Fitting a minibinder to a bacterial antitoxin

A tryptophan on a helix of the target, a bacterial antitoxin, offers its broad ring to helices 3 and 4 of a 79-residue minibinder. All structures and binding outcomes here are computed predictions, not experimental measurements.

Target sequence: MMDIAEATISKPLHRILSELTGAERFDIALHLATKDLVRLRLKEAEENLKMFAGRYGMSFDQFQRAWESGQIANRHSYEVERDFWEWEAAHTDRVKLNEMLDRLP

Starting binder sequence: MSEEEVKEFVRRLLAAETEEELAEITVEFAKAAKRHGLTLAEGYVLLKKQGMDENPEKSDLARDILRKLHEEEHRAAAQ

The predicted pose of the binder on its target:
């Protein structure tokens, strides 16, 4: 993001990034940290996918079809509709994050 | 809710130039869906079926707005 109004914040950020990544050059440190962030986000998405598949005993594709045919118990309850959206979000996040990781050799 | 109504909302959402504009149209859609007896999740599925996924970023933002509205309704009911 292009926000240079926080130049004083950038100095502590550079130091932290260098310590975490082991790279003194900012561009290398930023690349390494970004890759690790994508991996963390991907792991979180995969954990959510596993959790929902376990909760409902099916894949998201199966869940979506069952939802639309009225076969999901309590499908309009707050909890099940929340699960619907969070599961779909994890599904799309996994795809996007894998694509990002492929672009960060 | 008619297919034509949903298509018009999708057109407006895809044409939105700012996140604020997208949010306003999404809230308007949510109200329309509820007037027709649909849940917000049902409304979201209709948007996707009518082409909202042509722009995945806007589709995700609209979904997140609908999720917030759903959470707010639940929180208000719990008071």

Each trial makes replacements in the working design, the best binder so far, and is judged against it.

Trial 1. Binder Glu42, in helix 3, touches target His76, while loop residue Asn55 has no steady partner. In helix 4, Leu66 meets target Trp85 and Glu71 lies near the like charge of target Glu86. If p.Glu42Asp + p.Asn55Tyr + p.Leu66Met + p.Glu71Lys were made, would you expect a stronger or weaker binder?

Prediction: Weaker. The binder docks differently, with Asp42 salt-bridging target Arg82 and Lys71 target Glu88. Met66 stays on the tryptophan and Tyr55 remains unengaged. No single replacement can be blamed.

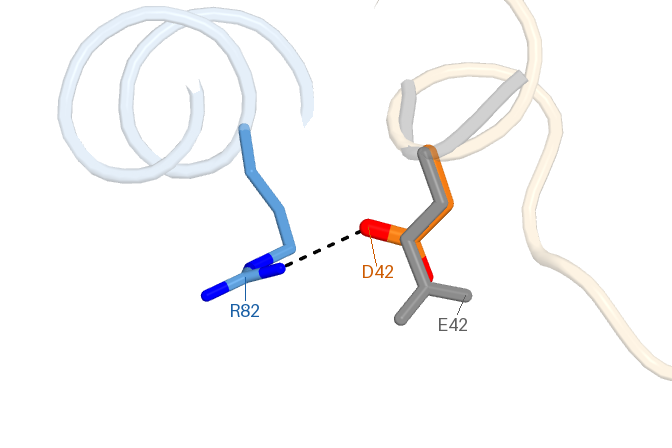
p.Glu42Asp near target Arg82, with the old binder laid onto the new pose, the old side chain gray, the new one orange and target residues blue. These views use one predicted model apiece and draw its polar contacts as dashes; some don't hold up in repeat predictions, and the text doesn't count them.

Trial 2. Binder Glu42 again starts against target His76. Can p.Glu42Asp alone out-bind the working design?

Prediction: Yes, it can, and it is carried forward. Asp42 hydrogen-bonds to target Trp67 and His76 and salt-bridges Arg75, while the neighboring binder backbone bonds to target Glu81. The shorter side chain probably positions its carboxylate better, a benefit hidden in the previous combination.

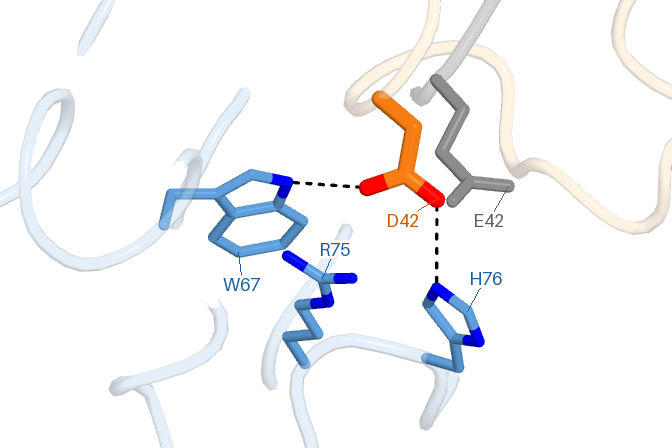
p.Glu42Asp with target Trp67, Arg75 and His76.

Trial 3. Binder Ala41, in helix 3, sits among target Trp67, Glu81, Phe84 and Trp85. Does p.Ala41His undermine what the working design already does well?

Prediction: Yes, it undermines it. His41 has the same neighbors, but the backbone hydrogen bonds to target Glu81 disappear. A rigid, polar ring may suit this largely aromatic pocket poorly.

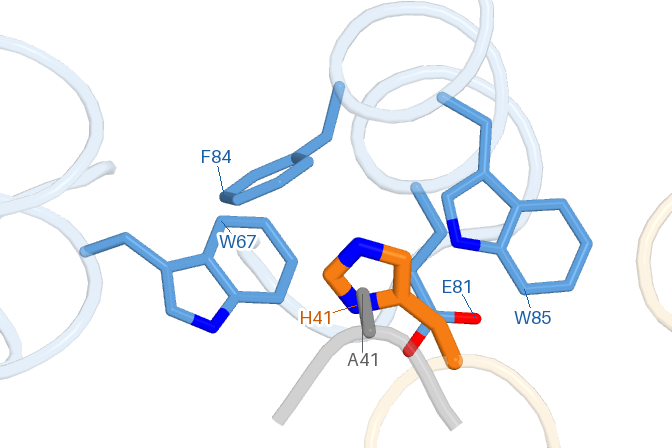
p.Ala41His among target Trp67, Glu81, Phe84 and Trp85.

Trial 4. Binder Thr39, in a loop, rests against target His76 and Glu81. Would you expect p.Thr39Gln to give a stronger or weaker binder?

Prediction: Weaker. Gln39 hydrogen-bonds to target Glu81 and the backbone of Arg75 and His76, but binder Asp42 loses its bond to that histidine. The new bonds may not repay this loss and the cost of fixing a flexible side chain in place.

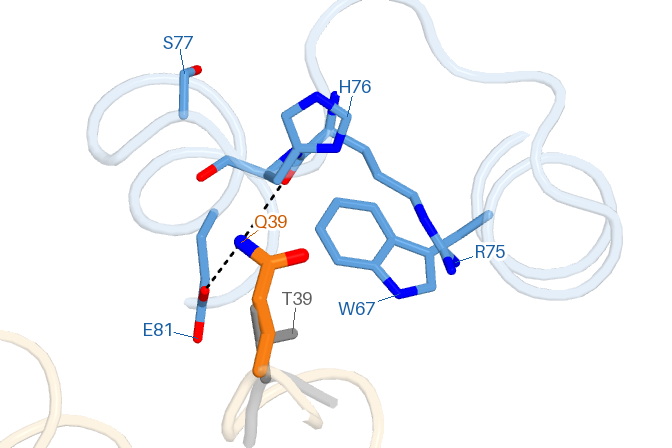
p.Thr39Gln with target Arg75, His76 and Glu81.

Trial 5. Binder Thr39 touches target His76 and Glu81, and Lys49 in helix 3 pairs with target Glu68. In helix 4, Arg63 bonds to target Glu88 and Thr92, and His74 meets target Tyr78. Can p.Thr39Ile + p.Lys49Val + p.Arg63Asn + p.His74Phe out-bind the working design?

Prediction: No, it falls far short. The variant cannot be placed reliably on the target. Removing two positive partners of target glutamates is a plausible cause, though the replacements are not separated.

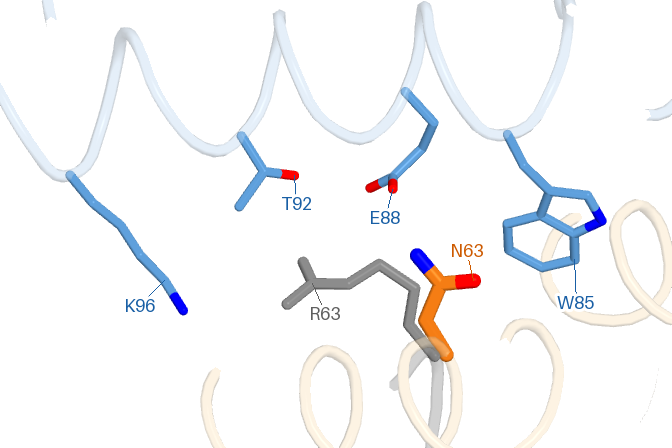
p.Arg63Asn, laid onto the earlier pose, with target Trp85, Glu88, Thr92 and Lys96.

Trial 6. Binder Arg67, in helix 4, lies against target Trp85. Does p.Arg67Lys undermine the working design's hold on the target?

Prediction: No, it keeps pace, and Arg67 stays. Lysine also lies on the ring and salt-bridges target Glu88, so either long, positive side chain seems to serve.

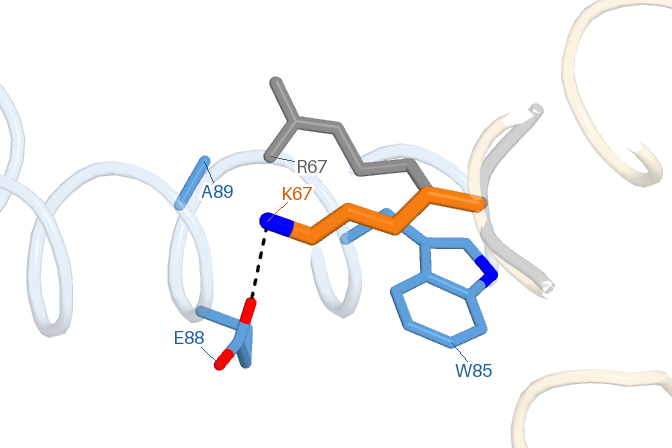
p.Arg67Lys with target Trp85, Glu88 and Ala89.

Trial 7. Binder Asp42 bonds to target Trp67, Arg75 and His76. If p.Asp42Ile were made, would you expect a stronger or weaker binder?

Prediction: Much weaker. No dependable docking emerges. Isoleucine's hydrocarbon side chain can form neither hydrogen bonds nor a salt bridge, which probably leaves this polar patch unsatisfied.

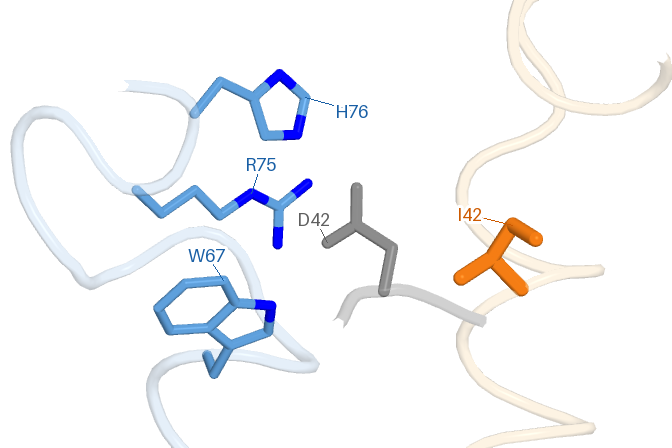
p.Asp42Ile, laid onto the earlier pose, with target Trp67, Arg75 and His76.

Trial 8. Binder His74 leans on target Tyr78. Can the p.His74Phe variant out-bind the working design?

Prediction: No, it falls short. Phe74 touches the same tyrosine, so the contacts do not explain the loss.

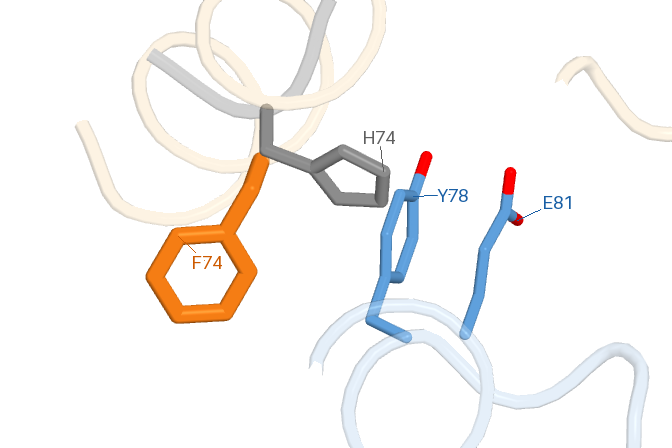
p.His74Phe with target Tyr78 and Glu81.

Trial 9. Binder His70, in helix 4, hydrogen-bonds to target Glu81 and touches Trp85. Does p.His70Phe undermine what the working design does well?

Prediction: No, it builds on it, and Phe70 is kept. The hydrogen bond goes, but the ring now contacts target Tyr78 and Arg82 as well as Glu81 and Trp85. Broader packing apparently outweighs the polar bond.

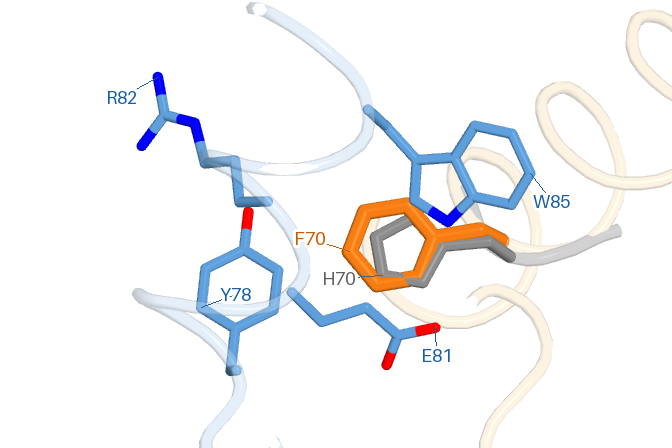
p.His70Phe with target Tyr78, Glu81, Arg82 and Trp85.

Trial 10. Binder Tyr44, in helix 3, contacts target Phe84 and Trp85. Would you expect p.Tyr44Phe to strengthen or weaken binding?

Prediction: Neither; it is comparable to before, and is not adopted. Phe44 keeps both contacts and also touches target Glu88, suggesting that the ring matters more than its hydroxyl.

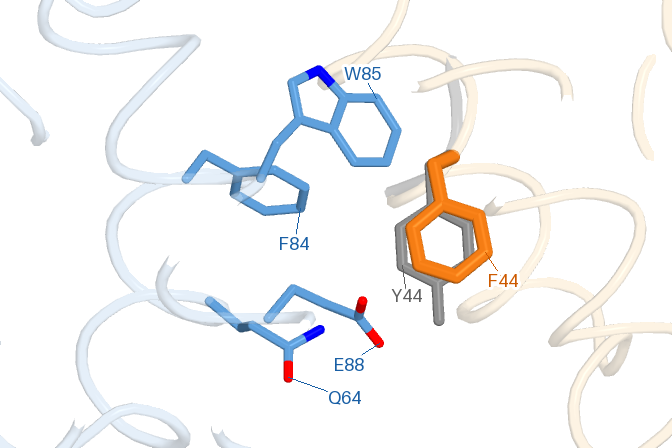
p.Tyr44Phe with target Gln64, Phe84, Trp85 and Glu88.

Trial 11. Binder Ala41 presents a methyl group to target Trp67, Glu81, Phe84 and Trp85. Can the p.Ala41Leu variant out-bind the working design?

Prediction: Yes, it can, and it becomes the working design. Leucine meets the same residues and probably fills the pocket more fully, without histidine's polarity. Binder Lys48 gains a salt bridge to target Glu88, although the backbone bonds to target Glu81 and the hydrogen bonds of binder Asp42 are lost.

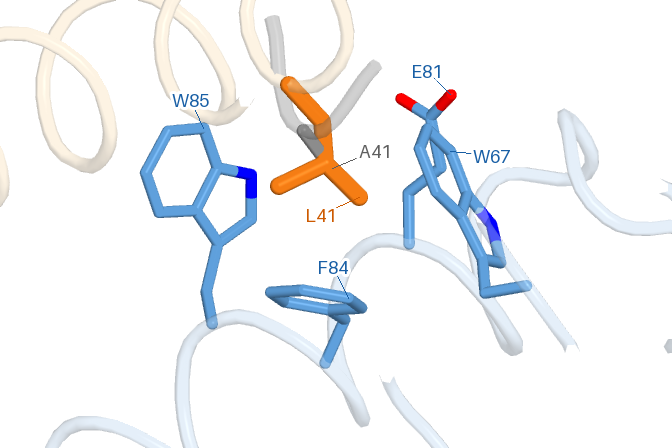
p.Ala41Leu among target Trp67, Glu81, Phe84 and Trp85.

Trial 12. Binder Tyr44 now touches target Trp85 and hydrogen-bonds to Glu88. Binder Met52, in a loop, and Pro56 and Ser59, in helix 4, have no lasting target contact. Does p.Tyr44Phe + p.Met52Leu + p.Pro56Ile + p.Ser59Lys undermine the working design?

Prediction: No, it builds on it, and all four are kept. Ile56 reaches target Val95 and Lys96, while Lys59 salt-bridges target Glu88 and hydrogen-bonds to Thr92. Phe44 retains the old packing, and Leu52 stays unengaged. The extended interface may explain the gain, but the credit belongs to the group.

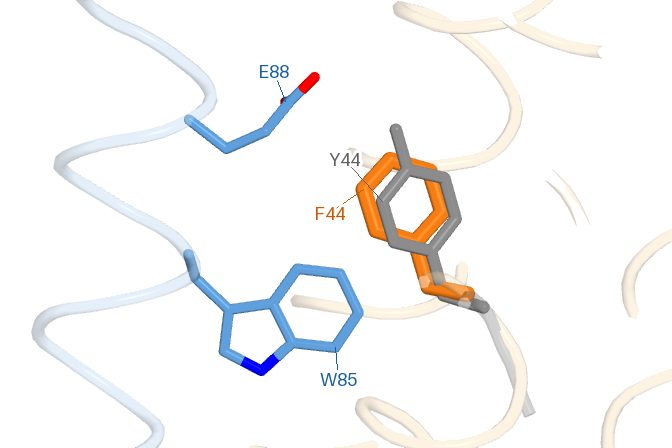
p.Tyr44Phe with target Trp85 and Glu88.

Trial 13. Along binder helix 4, Ile56 touches target Val95 and Lys96, Asp60 pairs with that lysine, Arg63 pairs with target Glu88, and Phe70 nestles against target Tyr78 and Trp85. Would p.Ile56Ala + p.Asp60Asn + p.Arg63Trp + p.Phe70Leu give a stronger or weaker binder?

Prediction: Much weaker. The modelled complex is too uncertain to read contacts from. Removing salt bridges while shrinking hydrophobic side chains probably loosens this helix's grip, though each replacement's share is unknown.

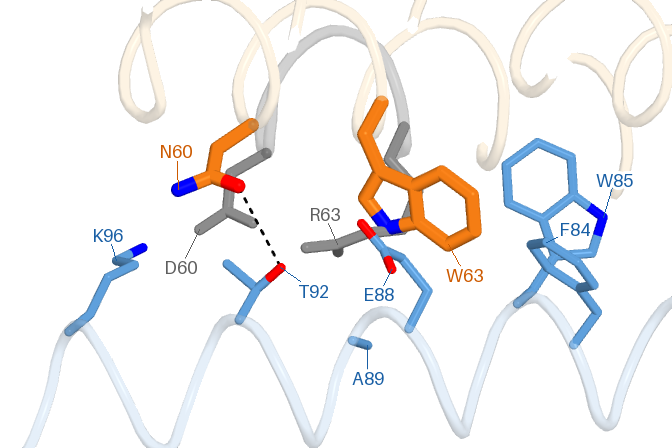
p.Arg63Trp + p.Asp60Asn with target Trp85, Glu88, Ala89 and Lys96.

Trial 14. Binder Leu41 occupies the pocket of target Trp67, Glu81, Phe84 and Trp85. Can the p.Leu41Tyr variant out-bind the working design?

Prediction: No, it falls far short. Tyr41 additionally reaches target Phe63, but binder Val45 loses target Phe84 and binder Thr39 loses its bond to target Glu81. The long, polar-tipped ring probably crowds the pocket.

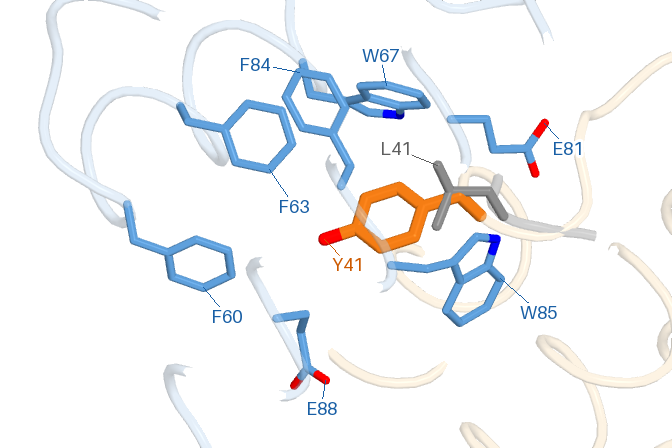
p.Leu41Tyr among target Phe63, Trp67, Glu81, Phe84 and Trp85.

Trial 15. Binder Leu41 and Phe70 both contact target Glu81 and Trp85, Val45 in helix 3 touches target Glu68 and Phe84, and Lys59 bonds to target Glu88 and Thr92. Does p.Leu41Ile + p.Val45Tyr + p.Lys59Gln + p.Phe70Tyr undermine the working design?

Prediction: Yes, it does. Ile41 keeps the pocket contacts, and Tyr45, Gln59 and Tyr70 hydrogen-bond to target Glu68, Glu88 and Glu81 respectively. Those three positions give up target Phe84, a salt bridge and target Arg82, among other contacts. Together, the new bonds seem a poor exchange.

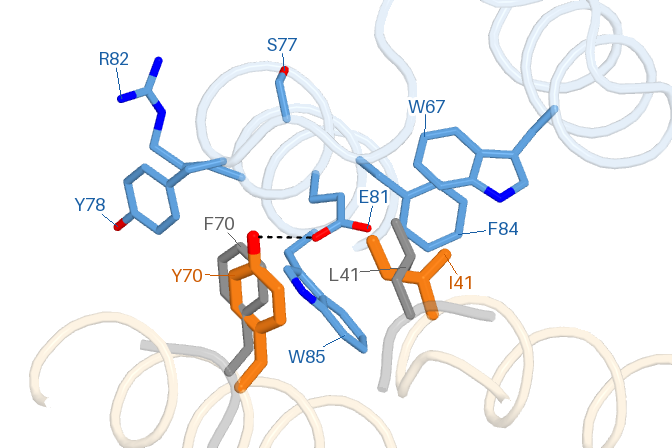
p.Phe70Tyr + p.Leu41Ile with target Trp67, Tyr78, Glu81, Arg82, Phe84 and Trp85.

Trial 16. Binder Leu66 rests on target Trp85. If p.Leu66Thr were made, would you expect a stronger or weaker binder?

Prediction: Neither; it is comparable, and Leu66 stays. The smaller threonine still reaches the tryptophan, so leucine's full bulk appears unnecessary.

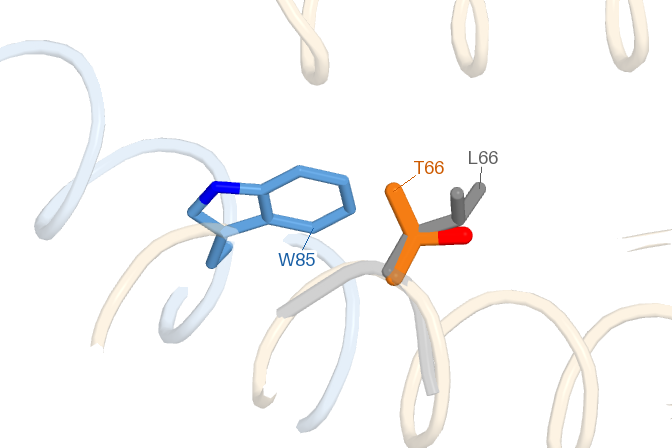
p.Leu66Thr beside target Trp85.

The best design overall comes from trial 12 and is predicted to bind far better than the start. It carries p.Ala41Leu + p.Glu42Asp + p.Tyr44Phe + p.Met52Leu + p.Pro56Ile + p.Ser59Lys + p.His70Phe.

Final binder sequence: MSEEEVKEFVRRLLAAETEEELAEITVEFAKAAKRHGLTLLDGFVLLKKQGLDENIEKKDLARDILRKLFEEEHRAAAQ

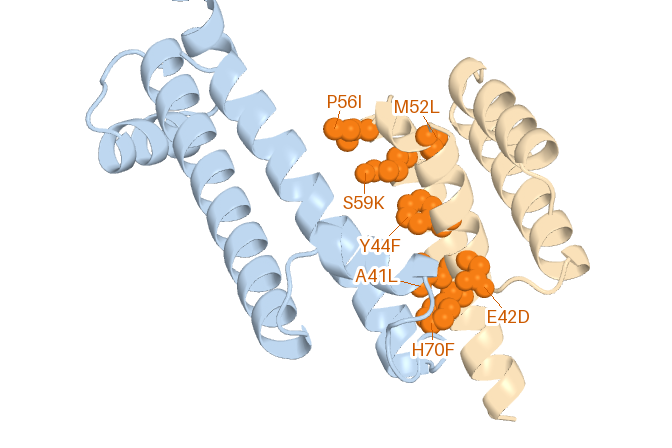
The final complex, with the target pale blue, the binder pale orange and side chains that differ from the start as orange spheres.

The predictions favor a binder that surrounds target Trp85 with well-fitted nonpolar side chains. Binder position 41 does best with leucine, ahead of alanine, histidine or tyrosine, and position 70 prefers phenylalanine to histidine. Others around the tryptophan are more tolerant: tyrosine or phenylalanine at 44, leucine or threonine at 66, and arginine or lysine at 67. Near target His76 and Tyr78, the predictions favor the binder's polar Thr39, Asp42 and His74, although Asp42 no longer has a steady contact in the final model.

Evidence from combined replacements also favors binder Lys59 and Arg63 facing target Glu88, and binder Ile56 against target Val95. The changes to avoid are polar rings at 41, isoleucine at 42, and stripping away several salt bridges at once. Extra hydrogen bonds do not by themselves improve predicted binding to this target.